The target was an AraC-type DNA-binding domain-containing protein from Shewanella, and the sequence used may cover only one domain of it.

Target sequence: MLFSHTLQIVGAQEKAPFHCHNSAQLVYVHIGCQVIYTRTNSILALAGQLIWLPPNVEHKAEGLKHSTLSLMYSTDADMMNLGDSICSLELTPLIIQIMSMKKNGLLPHDSQAQLHYDWVLKDQIARTSPSASMMASKGELDRRLLPVINALTKVPNIKIQLDEYAETCGASTRTLNRLFKQHFQCSFRDVRSRVVMEKAKQLQRDGQKATQIAFELGYASLSAYSAAFHAYRRTTDETLA

The site lay mainly on helices and the loops beside them. The binder was a 71-residue minibinder that met it with two helices.

Starting design: SIKKLLKSLIYVLGNFLKQLIENIKEFKDSSDSMSDEDKEKNKRLIKGYKALIKYEIEILIKAYERFKKSN

Predicted structure:
Amino acid sequence: MLFSHTLQIVGAQEKAPFHCHNSAQLVYVHIGCQVIYTRTNSILALAGQLIWLPPNVEHKAEGLKHSTLSLMYSTDADMMNLGDSICSLELTPLIIQIMSMKKNGLLPHDSQAQLHYDWVLKDQIARTSPSASMMASKGELDRRLLPVINALTKVPNIKIQLDEYAETCGASTRTLNRLFKQHFQCSFRDVRSRVVMEKAKQLQRDGQKATQIAFELGYASLSAYSAAFHAYRRTTDETLA
Amino acid sequence: SIKKLLKSLIYVLGNFLKQLIENIKEFKDSSDSMSDEDKEKNKRLIKGYKALIKYEIEILIKAYERFKKSN
């Protein structure tokens, strides 16, 4: 097999100390949310995202909510072409399909067949590039952001407001917005929209109706939800193209 | 729904086929200048895409038969 693969279930706020290893690592978030820190930057990893961790880069992870992860490791030299910095990777339909099969135990038991899937996965990853996503953060995340990020990722809802969290976070709304721009290079409203829309994508894949999704995510109408979702998909599809 | 699943499977299968065709062409066009190691890597990759296409076709056929029975 080209990748060692471990399906891991981690609890909310579960932390690991900084560590490193000679293998490159890929982290796919099936469910939940993680923050992955290096010494120089960090990434907020949402459900449906694939994270590249180069070999020999010190890192730690913090679960913001109950999460299901695929952890994959490789020493294959061809994987080293993905770069020397932590990043998210753009996904292809084949990457998503293979990751779903690994999670659900749908891969053939035959080791030769599993090797074929790993070769295709490697080829698809090699054809992708770092995501242009605005969800990457720089350096260690300011702890004052954690109460609102935890709330948003636990129960994604478009109605969540920063001023509801100012006291709990120990900072003014203006300060919290500055911290969001500093770490995510976008406003809280943009982060909220992305978290909500990624949850919408998950609920749609799970077969929920658009009216039910709109209600669950706090939209005032199906029309408002549909406009937001279509705009998000256009932007995401253009980035992947 | 089963209809959504069929559309997704057809889309994914199309992507597998396109990539297989491109890889075969790349190998054919470049094989004379490849090392023995690179040739073996490309052969394994092409075999992998063929195996996955076969699997996805089997899944698609099963899904279509279920759709047909429910209609």
């Amino acid at each position: 097999m080209l990748f060692s693969h471990t399906l891991q279930i981690v609890g909310a706020q579960e932390k690991a100390p900084f560590h490193c290893h000679n293998s490159a690592q890929l982290v796919y978030v099936h469910i939940g949310c993680q923050v992955i820190y290096t010494r120089t930057n960090s990434i907020l990893a949402l459900a449906g995202q694939l994270i590249w961790l180069p070999p020999n880069v010190e890192h730690k992870a913090e679960g913001l909510k109950h999460s299901t992860l695929s952890l994959m490791y490789s020493t294959d030299a061809d994987m080293m072409n993905l770069g020397d910095s932590i990043c998210s990777l753009e996904l292809t339909p084949l990457i998503i399909q293979i990751m779903s099969m690994k999670k659900n135990g749908l891969l053939p038991h035959d080791s030769q067949a599993q090797l074929h899937y790993d070769w295709v996965l490697k080829d698809q990853i090699a054809r992708t590039s770092p995501s242009a996503s605005m969800m990457a953060s720089k350096g260690e995340l300011d702890r004052r952001l954690l109460p609102v990020i935890n709330a948003l990722t636990k129960v994604p809802n478009i109605k969540i407001q920063l001023d509801e969290y100012a006291e709990t976070c120990g900072a003014s709304t203006r300060t919290l917005n500055r911290l969001f721009k500093q770490h995510f290079q976008c406003s809280f409203r943009d982060v909220r929209s992305r978290v909500v829309m990624e949850k919408a994508k998950q609920l749609q894949r799970d077969g929920q109706k658009a009216t039910q999704i709109a209600f669950e995510l706090g939209y005032a109408s199906l029309s408002a939800y549909s406009a937001a979702f279509h705009a998000y998909r256009r932007t995401t599809d253009e980035t992947l193209a | 729904s089963i209809k959504k699943l069929l559309k997704s499977l057809i889309y994914v299968l199309g992507n597998f086929l396109k990539q297989l065709i491109e890889n075969i062409k790349e190998f054919k066009d470049s094989s004379d200048s490849m090392s023995d190691e690179d040739k073996e890597k490309n052969k394994r990759l092409i075999k992998g895409y063929k195996a996955l296409i076969k699997y996805e076709i089997e899944i698609l056929i099963k899904a279509y038969e279920r759709f047909k029975k429910s209609n």

The target offered nonpolar and aromatic side chains, including Leu94, Ile98, Tyr117 and Val120, alongside polar ones such as Gln97, His116, Asp123 and Gln124. All structures and binding effects here were model predictions, and experiments might show otherwise. Each trial edited the working design, meaning the best so far, and was compared with it.

## Trial 1: G48H and L52F

With G48H and L52F in place, the binder was predicted to bind much more tightly. In its second helix, Gly48 had only grazed the target, whereas His48 hydrogen-bonded to target His116 and lay against Trp119. Phe52 kept the leucine's contacts with target Tyr117 and Val120 and also reached Leu94 and Ile98. The pose shifted, and binder Glu56 gained a hydrogen bond to Tyr117. The larger side chains probably filled empty space, though neither was tested alone. Both edits were carried forward.

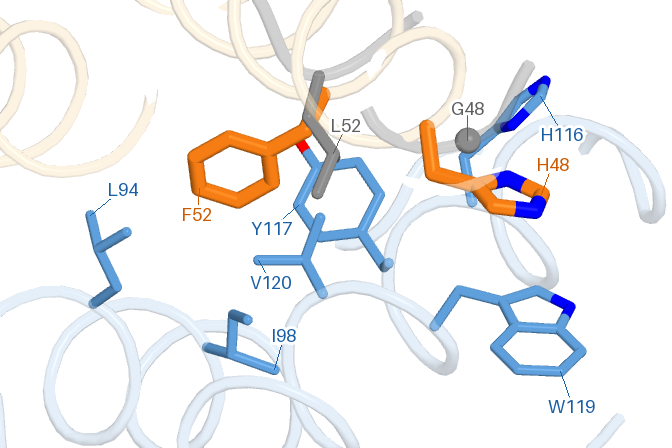
L52F and G48H, with old side chains gray, new ones orange, and target Leu94, Ile98, His116, Tyr117, Trp119 and Val120 blue. Here and below, any dashes link polar atoms that lie close in one sampled model; the text goes by what most predictions agree on, which may be fewer bonds.

## Trial 2: F52W

F52W was predicted to be strongly unfavorable for binding. Trp52 still touched target Leu94, Tyr117 and Val120 but lost Ile98, and binder Glu56 lost its hydrogen bond to target Gln97. The indole may have been too bulky to seat as the phenyl ring had. Phe52 stayed.

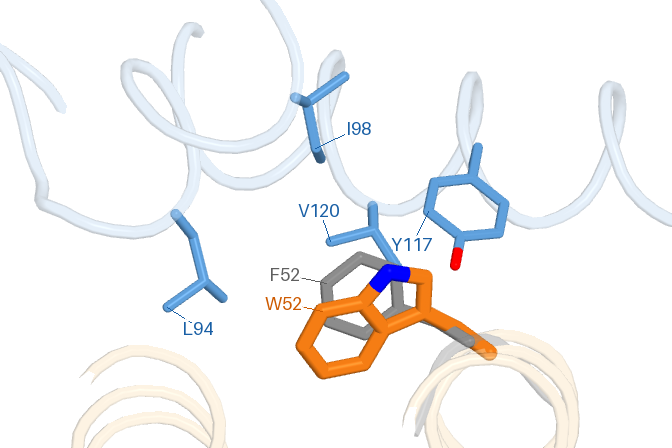
F52W with target Leu94, Ile98, Tyr117 and Val120.

## Trial 3: Y49W and F52I

Carrying Y49W and F52I, the binder formed a weaker predicted interaction than the working design. In the second helix, Trp49 kept the tyrosine's hydrogen bond to target Asp123 but lost the one to Gln124. The shorter Ile52 touched target His116 but no longer reached Leu94 or Ile98. Either loss could have mattered, and neither edit was kept.

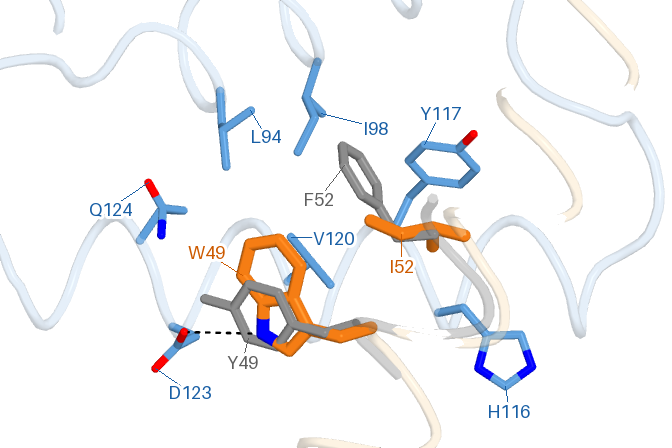
Y49W and F52I with target Leu94, Ile98, His116, Tyr117, Val120, Asp123 and Gln124.

## Trial 4: N15V

For N15V, the predicted outcome was essentially no change in affinity. Asn15, in the binder's first helix, had rested on target Pro93, and valine added Leu94. Elsewhere, binder Ile59 slipped off target Pro108, perhaps offsetting that small nonpolar gain. The edit was not taken up.

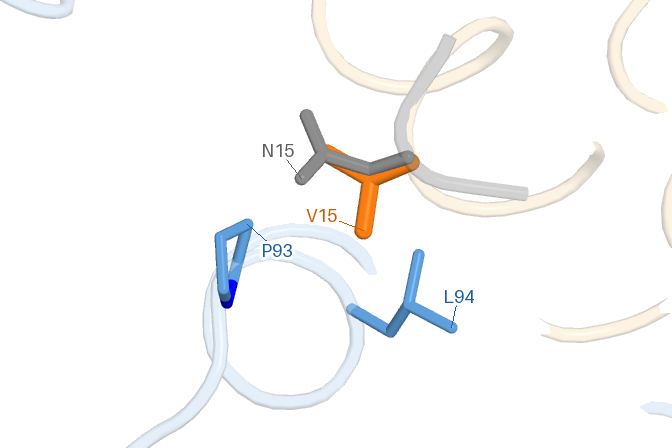
N15V with target Pro93 and Leu94.

## Trial 5: L45N and F52W

The variant with L45N and F52W underperformed the working design in predicted binding. In the second helix, Asn45 traded the leucine's contact with target Asp123 for a hydrogen bond to Trp119, while Trp52 again missed Ile98. The drop was smaller than with F52W alone, so Asn45 may have compensated in part. Both edits were dropped.

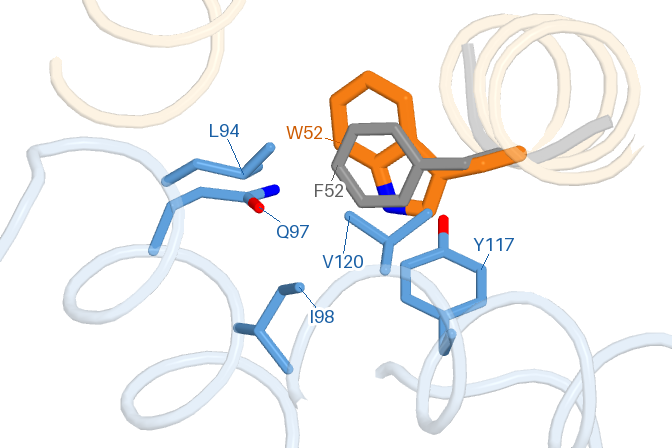
F52W with target Leu94, Gln97, Ile98, Tyr117 and Val120.

## Trial 6: Y11V

Y11V came out as probably neutral for predicted affinity. Neither the working design's Tyr11 nor the valine held a steady contact with the target, so this first-helix position apparently had little to lose. Tyr11 remained.

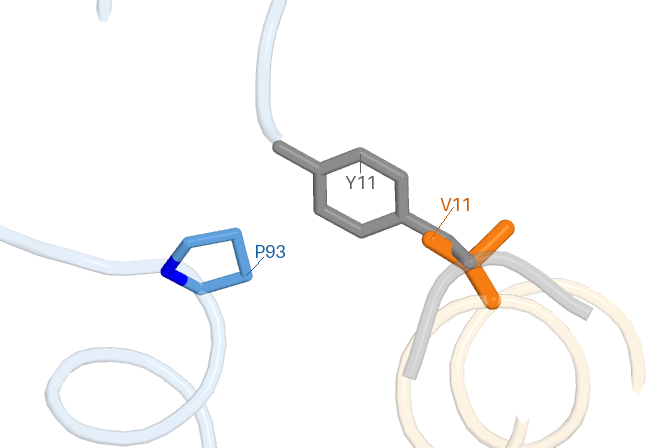
Y11V with target Pro93.

## Trial 7: H48F

Once H48F was made, the binder was predicted to bind far more loosely. No reliable pose emerged, leaving the new contacts unknown. Phenylalanine is aromatic like histidine but cannot supply its hydrogen bond to target His116, and its larger ring may also have crowded the site. His48 stayed.

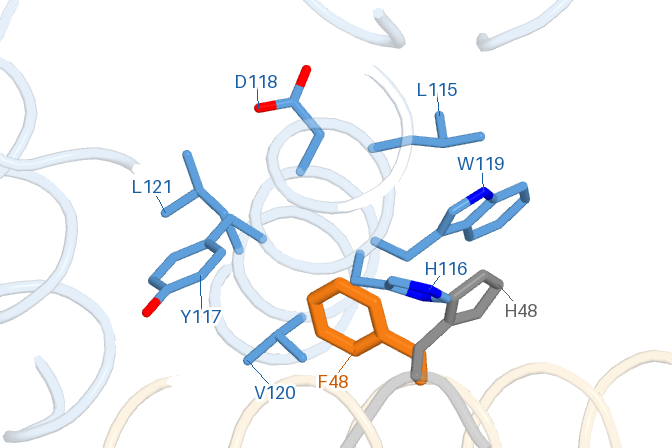
H48F laid onto the earlier design's pose, with target Leu115 through Leu121.

## Trial 8: Y11K and N15Y

Together, Y11K and N15Y were favorable for predicted binding. Lys11 only brushed target Pro93. Tyr15 spread across target Thr92, Pro93 and Leu94, where asparagine had touched just the proline, and binder Val12 also gained Leu94. A broad ring covering this patch was a plausible cause, although the edits were not separated. Both joined the working design.

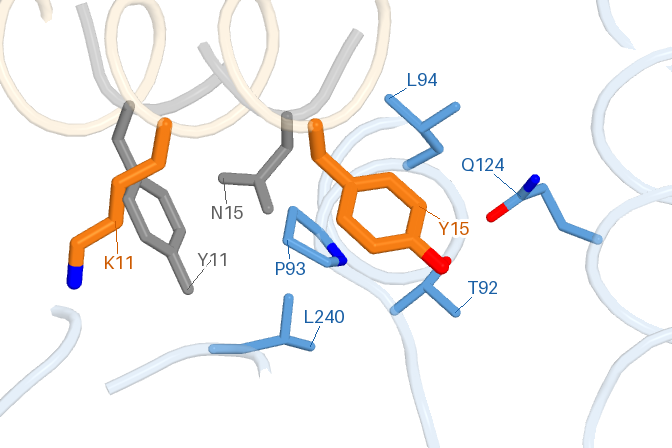
N15Y and Y11K with target Thr92, Pro93, Leu94, Gln124 and Leu240.

## Trial 9: H48I and Y55L

With H48I and Y55L, the modelled interaction was much weaker than the working design's. Ile48 sat against target His116 and Trp119 but could not form the histidine's hydrogen bond. Further along the second helix, Leu55 kept the tyrosine's contacts with target Ala113 and Tyr117 but lost Pro108. Binder Phe52 also came away from target Leu94, suggesting a wider disturbance. Neither edit was kept.

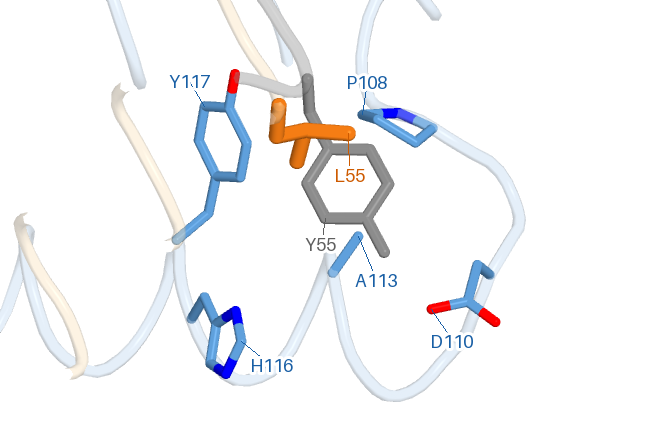
Y55L with target Pro108, Asp110, Ala113, His116 and Tyr117.

## Trial 10: Y49F and E56D

The prediction for Y49F with E56D was a large loss of affinity, and the binder could not be placed with confidence. Phe49 lacked the hydroxyl that had bonded to target Asp123 and Gln124. Asp56, in the same helix, kept the glutamate's charge but may have been too short to bond to target Gln97 and Tyr117. Their separate costs were unknown, and both were discarded.

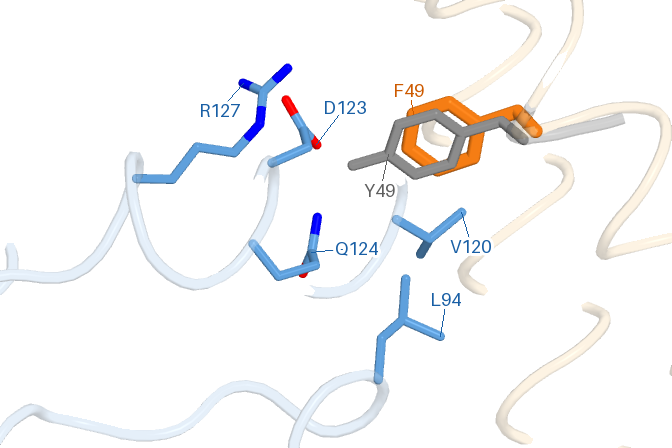
Y49F with target Leu94, Val120, Asp123, Gln124 and Arg127.

## Trial 11: L45K and Y55W

Predicted binding for the L45K and Y55W variant fell short of the working design. Lys45 made a salt bridge with target Asp123, which leucine had simply touched, but brought its positive charge close to target Arg127. Trp55 kept the tyrosine's contacts and added target Asp110. Charge repulsion or the bulkier ring may have outweighed these additions. Neither edit went forward.

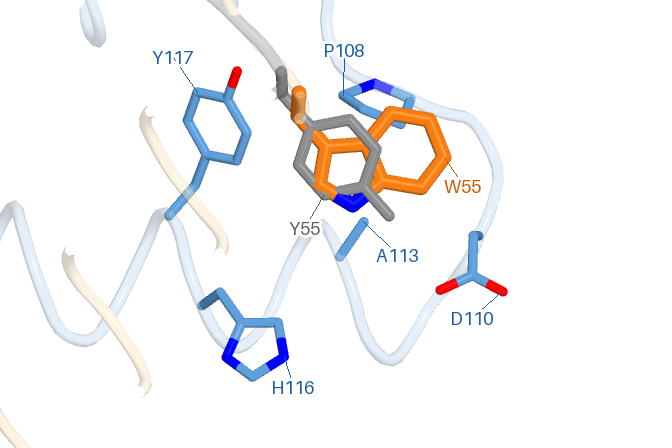
Y55W with target Pro108, Asp110, Ala113, His116 and Tyr117.

## Trial 12: K4G and Y49R

K4G with Y49R pointed to a large predicted affinity loss, with no dependable pose. Lys4, early in the first helix, had touched target Asp206; glycine removed that side chain and tends to destabilize helices. Arg49 could in principle have paired with target Asp123, but it gave up the ring lying on Val120. Either edit could have been responsible, and both were dropped.

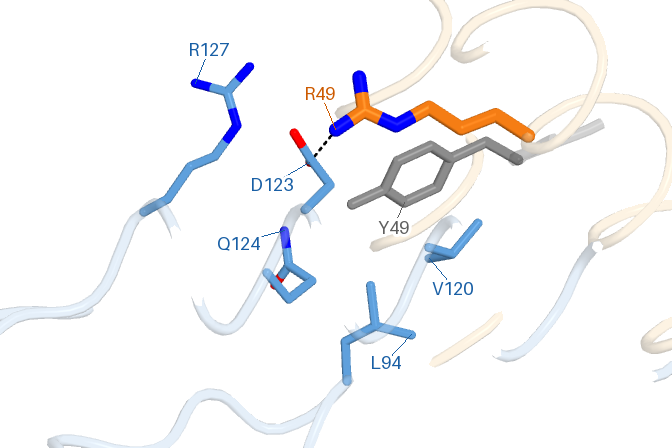
Y49R with target Leu94, Val120, Asp123, Gln124 and Arg127.

## Trial 13: F52Y

With F52Y in place, the binder was expected to hold the target more loosely. Tyr52 touched the same target residues as Phe52, namely Leu94, Ile98, Tyr117 and Val120, so its contacts did not explain the decline. Burying a hydroxyl in these largely nonpolar surroundings may have been costly. Phe52 was retained.

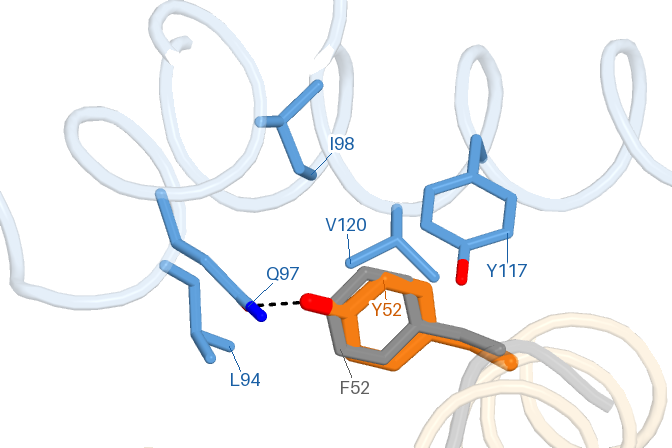
F52Y with target Leu94, Gln97, Ile98, Tyr117 and Val120.

## Trial 14: Y49N and Y55V

The pair Y49N and Y55V was highly unfavorable for predicted binding and left the pose uncertain. Asn49 was probably too short to cover target Val120 while bonding to Asp123 and Gln124, and Val55 too small to span Pro108, Ala113 and Tyr117. The effects could not be separated, and both tyrosines stayed.

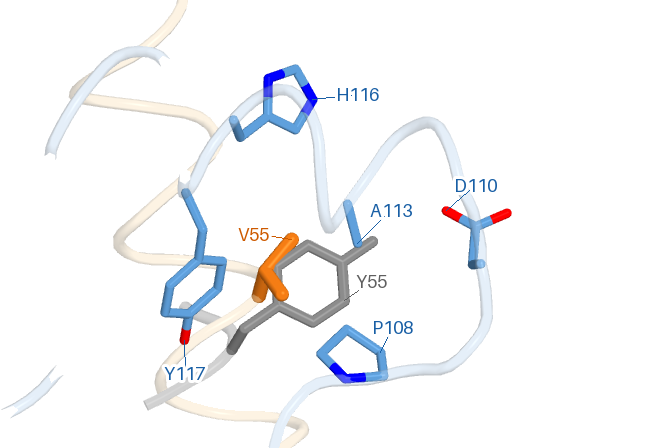
Y55V with target Pro108, Asp110, Ala113, His116 and Tyr117.

## Trial 15: S8Q

Carrying S8Q, the binder made a stronger predicted interaction than the working design. Ser8, in the first helix, had grazed target Gln97, and the longer glutamine also brushed Ser100. Meanwhile, binder Glu56 lost touch with target Met101. Such faint contacts did not account for the gain, though glutamine's greater helix propensity may have helped. The edit was carried forward.

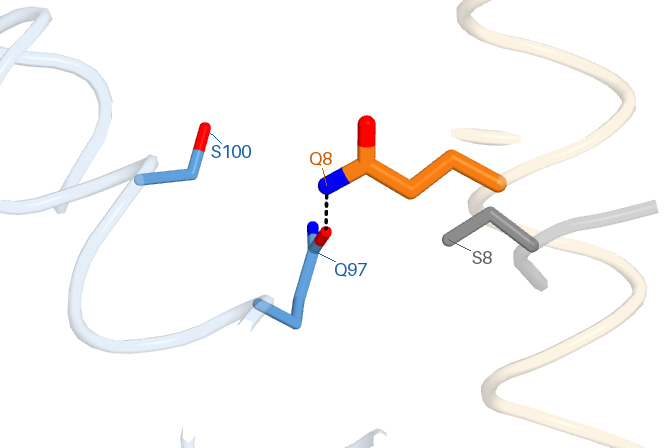
S8Q with target Gln97 and Ser100.

## Trial 16: Y55E

For Y55E, the predicted outcome was a loss of affinity. Glu55 still touched target Pro108, Ala113 and Tyr117, but a flexible, charged side chain probably suited that mostly nonpolar surface less well than a ring. Tyr55 was kept.

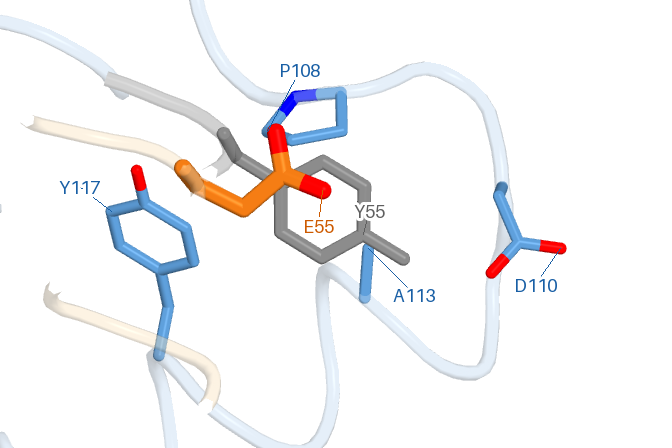
Y55E with target Pro108, Asp110, Ala113 and Tyr117.

## The final design and what the target favored

The best design overall came from trial 15 and carried S8Q, Y11K, N15Y, G48H and L52F. It was predicted to bind far better than the start, with a confidently modelled interface.

Final design: SIKKLLKQLIKVLGYFLKQLIENIKEFKDSSDSMSDEDKEKNKRLIKHYKAFIKYEIEILIKAYERFKKSN

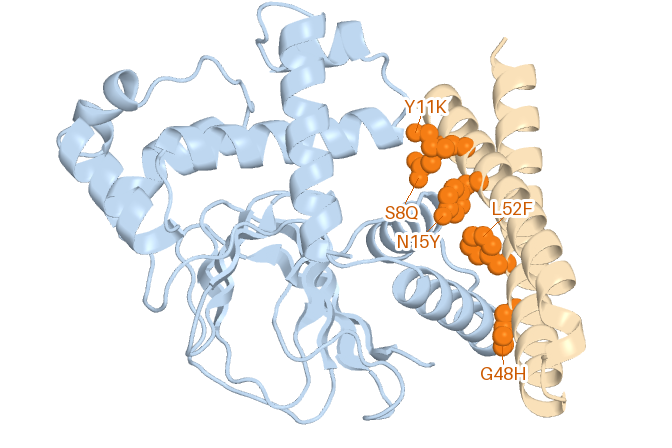
The whole final complex, with the target pale blue, the binder pale orange and side chains that differ from the start as orange spheres.

The binder's second helix carried most of the interface. The predictions favored phenylalanine at 52, among target Leu94, Ile98, Tyr117 and Val120, and histidine at 48, bonded to target His116. They also favored tyrosine at 55, over target Pro108, Ala113 and Tyr117. Tyr49 and Glu56 appeared to supply well-placed hydrogen bonds, to target Asp123 and Gln124 and to Gln97 and Tyr117 respectively, though they were only changed alongside other edits.

On the first helix, the predictions favored glutamine at 8 and a tyrosine at 15 covering target Thr92, Pro93 and Leu94, the latter tested only with Lys11. Position 11 itself seemed tolerant.

They argued against extra bulk or a hydroxyl at 52, a purely nonpolar residue at 48 and a negative charge at 55. Less certainly, they disfavored replacing Tyr49, shortening the side chains at 55 or 56, and placing a positive charge at 45 near target Arg127.